Side-chain substitutions in a minibinder against a DUF4251 protein

The starting design is a 68-residue minibinder that lays its fourth strand alongside a strand of its target, a DUF4251 domain-containing protein from a Flavobacteriales bacterium. All structures and outcomes here are computed from models of the interface, and none is measured.

Target: MIKKLGIFSLILAGLFVFNYEGQAQCKTFTKKKCIGELSDYNSNGQYNGAVMFEGEEATLMQTFYSGQKYRLFICAQPSIEGLFFEVKDYRNTLLYTSEGTGSNMFDFDVESTQQLKIRIVVPDGGSGSQIKKNGCVSVLVGFKE

Starting binder: QEDFYSKNTLKILIGKDGSVLRVYKKDGKLYLLRYSNGIYIRPLHPLTEKEVEKLIQEFLRLQQEQQQ

Binder Y40, R42 and L44 form backbone hydrogen bonds with target T59, E57 and G55, while binder I39, I41 and L44 add side-chain packing. Binder R34 makes a salt bridge with target E56, and L55 and E58, on the binder's second helix, rest against target F53. Below, residues belong to the binder unless marked as the target's. Each variant is compared with the reference, the best design so far.

N37Q+E49M is predicted to be harmless, with no real gain either. N37, in a loop, has a backbone hydrogen bond to target N48, whereas the longer glutamine only grazes that area. Position 49 has no steady contact as either residue. The starting design remains the reference.

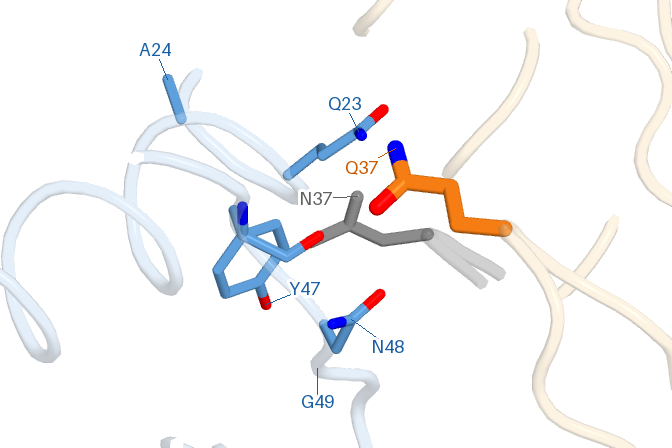
N37Q near target Y47, N48 and G49, with the old side chain in gray, the new one in orange and target residues in blue. Each close-up shows one of several predicted models, with close polar atoms joined by dashes; the description keeps to bonds found in a majority of the models.

K16W+Y40W gives a large predicted loss and is dropped. The model cannot place this binder reliably. K16 has no steady target contact and Y40 binds target T59 through its backbone, so the old contacts do not reveal which tryptophan is the trouble.

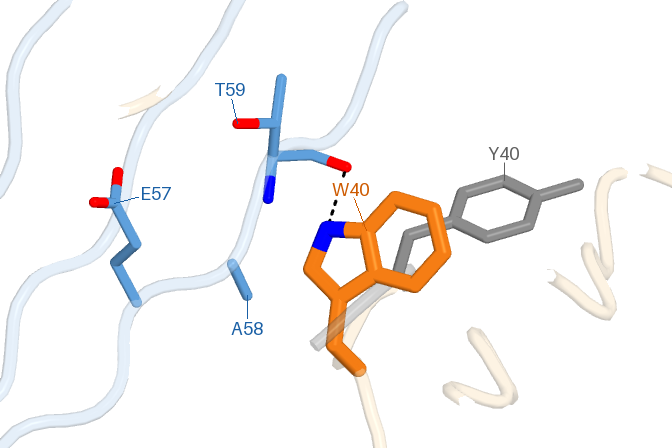
Y40W beside target E57, A58 and T59.

L10V+L44K is predicted to be very harmful, again leaving no reliable pose, and is discarded. L10 lies away from the interface, but L44 packs against target G55, E56, E57 and V121. Putting a charge in that spot is a plausible cause, though L10V could also disturb the binder's first strand.

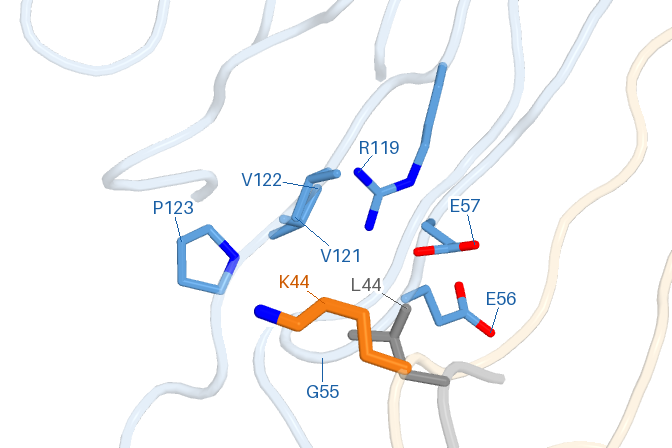
L44K with target G55, E56, E57, R119 and V121.

I39L+Y40E is a predicted gain and becomes the reference. Leucine keeps the packing on target N48 and G49 and trades target A58 for L60, while E40 retains the backbone bond to target T59. The pose shifts, and N37 now leans on target Y47. Leucine branches farther from the backbone than isoleucine, which may help it reach the target's L60, but the two substitutions cannot be credited separately.

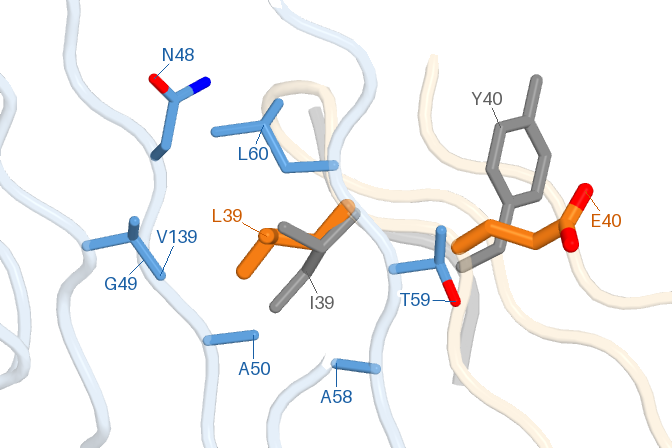
I39L+Y40E with target N48, G49, A58, T59 and L60.

L39F+L44R brings a large predicted loss and is not kept. Phenylalanine touches more of the target, adding A50, A58, I120 and V139. Arginine preserves the L44 contacts and forms a salt bridge with target E57, but also sits close to the like-charged target R119. Repulsion there would fit the lysine result too, although the ring at 39 may be crowded. More contacts need not mean a better design.

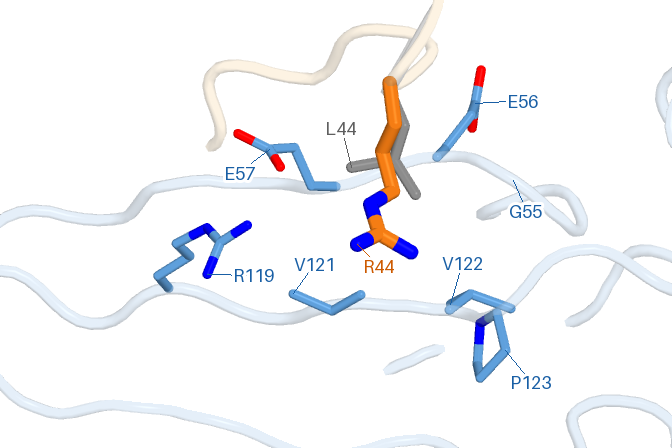
L44R near target E57, R119 and V121.

K54Q+L55M is predicted to be helpful, and both substitutions carry forward. K54 only brushes target Q130, whereas glutamine packs against target F53, I131 and K132 and hydrogen-bonds to the backbone of that lysine. Methionine keeps target F53 and also reaches target K132. R42 stops packing on target E57. Removing a positive charge near a target lysine and filling out this patch probably outweighs that.

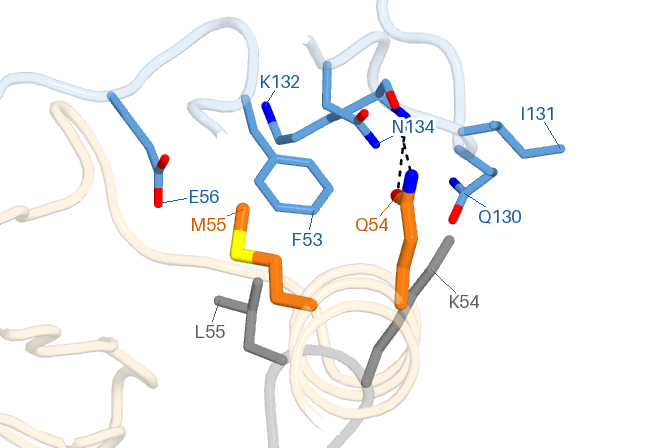
K54Q+L55M with target F53, I131 and K132.

L44F+Q54A is predicted to be harmful, so the reference stands. Phenylalanine extends the packing at 44 to target V122 and P123, but alanine gives up everything Q54 does. The pose moves and R42 regains its packing, while H45 loses its hydrogen bond to target D124 and E51 loses its salt bridge with target K132. The weakened helix patch is a likely contributor.

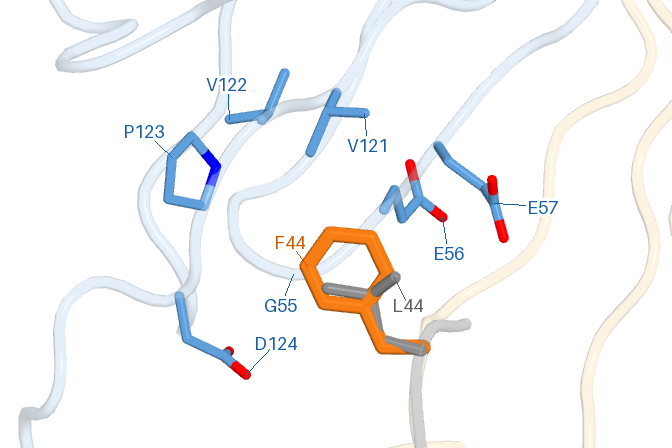
L44F near target V121, V122 and P123, with the old binder laid onto the new pose.

For M55W+E65L the result is a predicted loss, and neither is retained. Tryptophan touches target F53 but no longer K132. E51 also lets go of target K132, and Q54 comes off target F53, suggesting that the bulky ring disrupts its neighbours. Position 65 goes from skimming target G22 and Q23 to no steady contact.

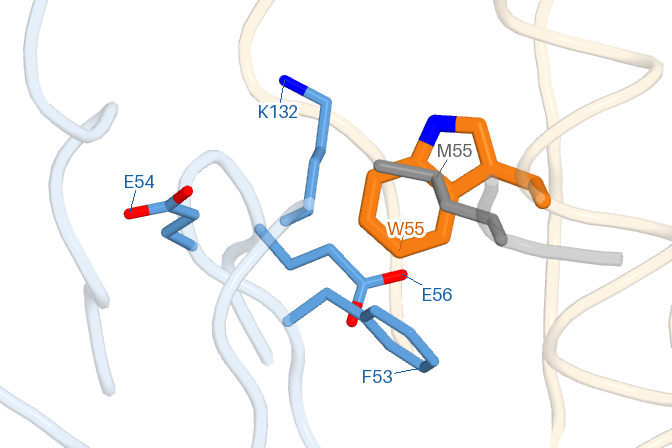
M55W with target F53, E56 and K132.

R34W+P43L is predicted to be severely harmful, yields no dependable pose and is set aside. R34, on the third strand, supplies a hydrogen bond to the backbone of target V51 and the salt bridge with target E56, and tryptophan cannot form that ion pair. P43 hardly meets the target, but its ring may shape the end of the pairing strand.

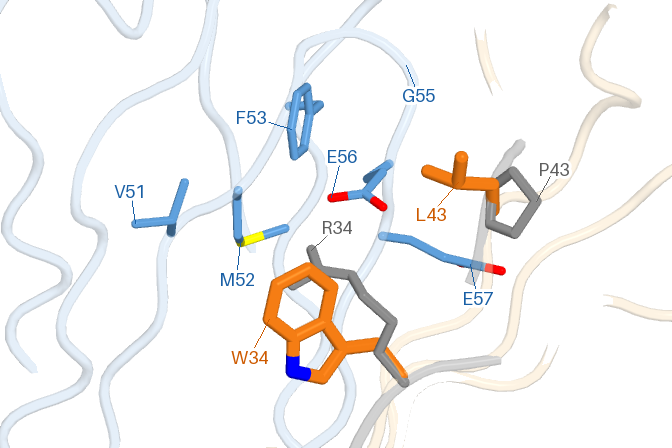
R34W+P43L near target V51, G55 and E56, with the variant laid onto the earlier design's pose.

N37H+E40D comes out as a predicted loss and is rejected. In the reference, N37 packs on target Y47 and hydrogen-bonds with target N48 and G49. Histidine keeps only the G49 bond. Aspartate preserves the backbone pairing at 40, yet L39 slips off target L60, and H45 and Q54 lose their hydrogen bonds. A poorer loop fit may contribute, as may aspartate's low preference for strands.

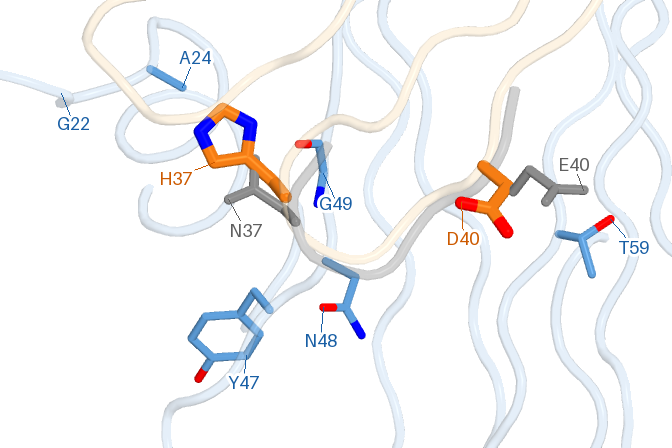
N37H+E40D with target Y47, N48, G49 and T59.

With K50A+E58V there is a predicted gain, making this the new reference. Alanine removes a fleeting contact with target Q130, and valine packs on target F53 just as glutamate does. The contacts alone do not explain the gain. One reasonable inference is that a nonpolar side chain suits the aromatic ring better than a partly buried carboxylate, though alanine may also steady the helix.

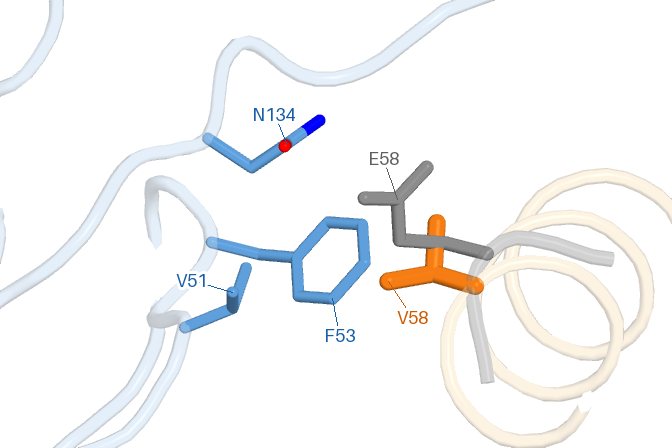
E58V with target V51, F53 and N134.

R42E+P43S is predicted to be harmful and goes no further. The backbone bond from 42 to target E57 survives, but now two negative side chains sit together, which probably costs something. Serine, like proline, scarcely reaches the target. H45 also loses target D124, and M55 loses target K132.

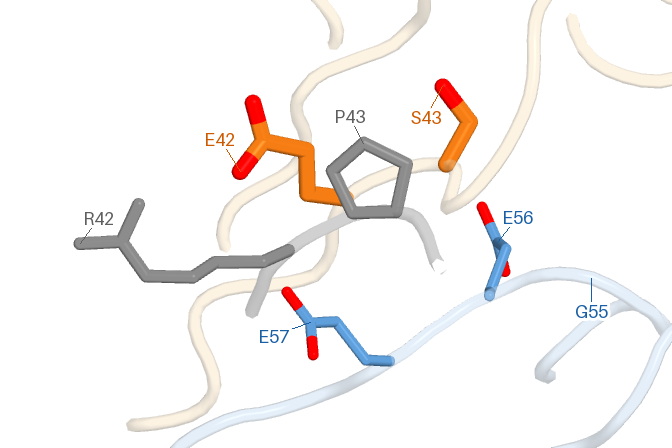
R42E+P43S beside target G55, E56 and E57.

L39V+L62I looks conservative but produces a large predicted loss, leaving the reference unchanged. Position 62 packs on target V51 either way. The shorter valine keeps target N48 but loses G49 and L60, the pose shifts, and N37 loses its packing and hydrogen bonds. This suggests that the length of the side chain at 39 helps seat the neighbouring loop.

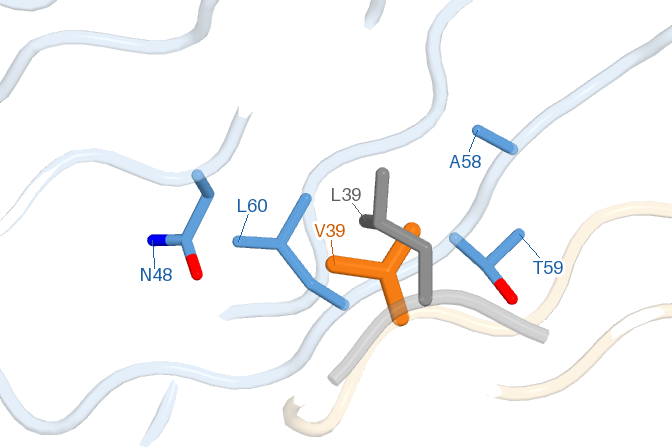
L39V with target N48, A58, T59 and L60, with the old binder laid onto the new pose.

N37S+E40P is predicted to be very harmful and is not adopted. Serine retains only the bond to target G49. Proline has no backbone NH to donate, and the pairing with target T59 disappears, which is probably the main damage. In the shifted pose, L39 leaves target N48 and G49 for A58, I41 trades target A58 for M52, and L44 picks up target V121.

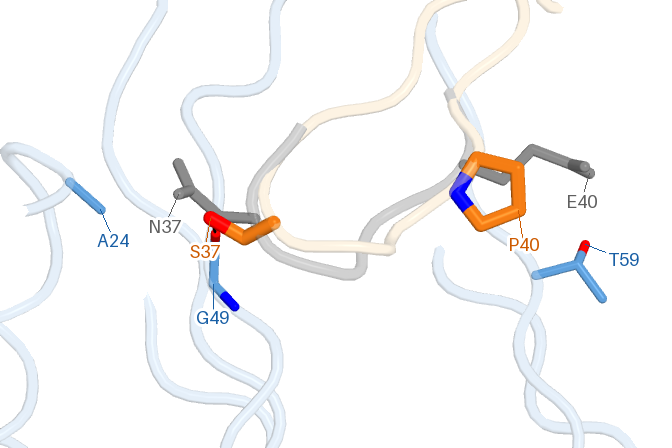
N37S+E40P near target G49 and T59, with the old binder laid onto the new pose.

E51Q+E65F is predicted to be harmless, without displacing the reference. Glutamine still packs on target K132 but gives up the salt bridge. E65, which in this reference packs on and hydrogen-bonds to target Y20, becomes a ring lying against target N19 and Y20. H45 loses target D124 and M55 loses target E56. Either these contacts matter little or the new packing offsets them.

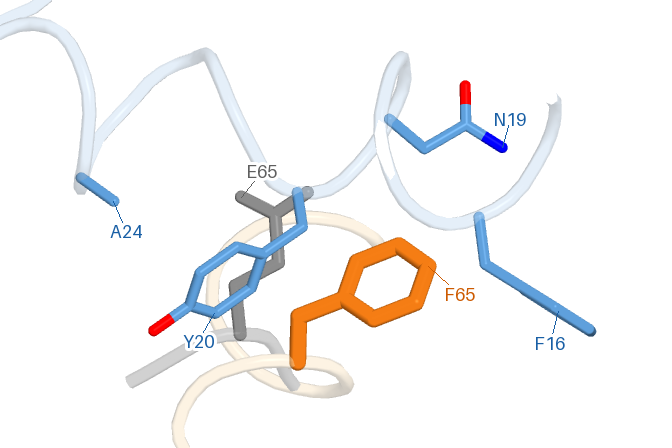
E65F with target F16, N19 and Y20.

I41H+E65L makes essentially no predicted difference, and the reference stays. Histidine packs on target E56 and A58 as isoleucine does, and leucine keeps the contact with target Y20 without the hydrogen bond. L44 gains target V121, while M55 loses target E56 and K132. Both substituted positions appear to have some latitude.

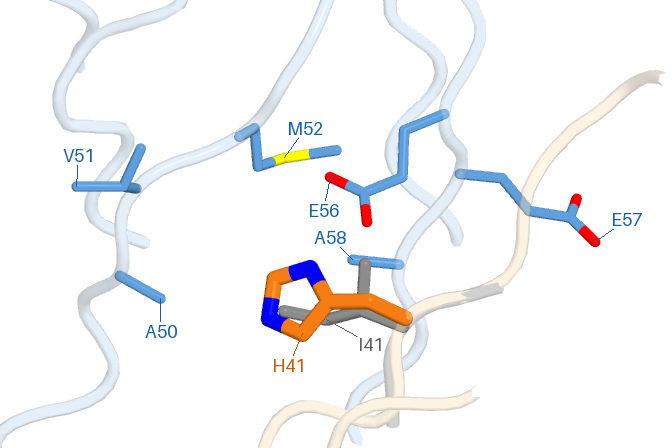
I41H with target M52, E56 and A58.

The best design overall carries I39L+Y40E+K50A+K54Q+L55M+E58V. It represents a large predicted gain over the start, and its interface is modelled with confidence.

Final binder: QEDFYSKNTLKILIGKDGSVLRVYKKDGKLYLLRYSNGLEIRPLHPLTEAEVEQMIQVFLRLQQEQQQ

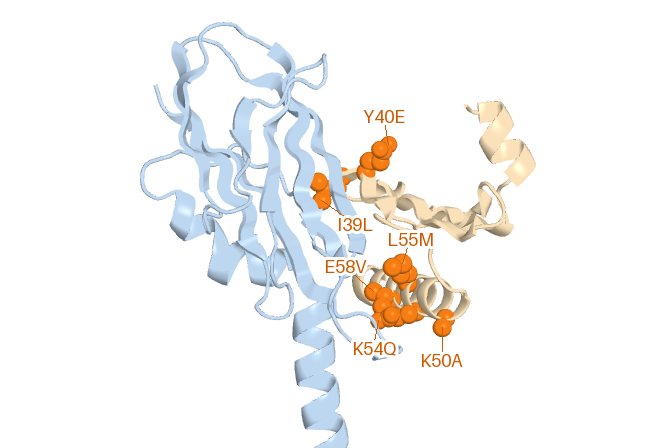
The final complex, with the target in pale blue, the binder in pale orange and side chains that differ from the start as orange spheres.

The predictions favor a binder that keeps backbone pairing from positions 40, 42 and 44 to target T59, E57 and G55. Around that strand they favor R34 against target E56, asparagine at 37 by target Y47 to G49, leucine at 39 reaching target L60, glutamate at 40 and leucine at 44. On the helix, they favor covering target F53 and K132 with a neutral hydrogen-bonding glutamine at 54, a flexible methionine at 55 and a small nonpolar valine at 58. Positions 41, 51 and 65 look more forgiving.

Since every variant changes a pair of residues, the cautions are inferences. The predictions argue against proline at 40, a positive charge at 44 near target R119, a negative charge at 42 beside target E57, shorter side chains at 39 or 54, and large aromatic rings at 34, 39, 40, 44 or 55.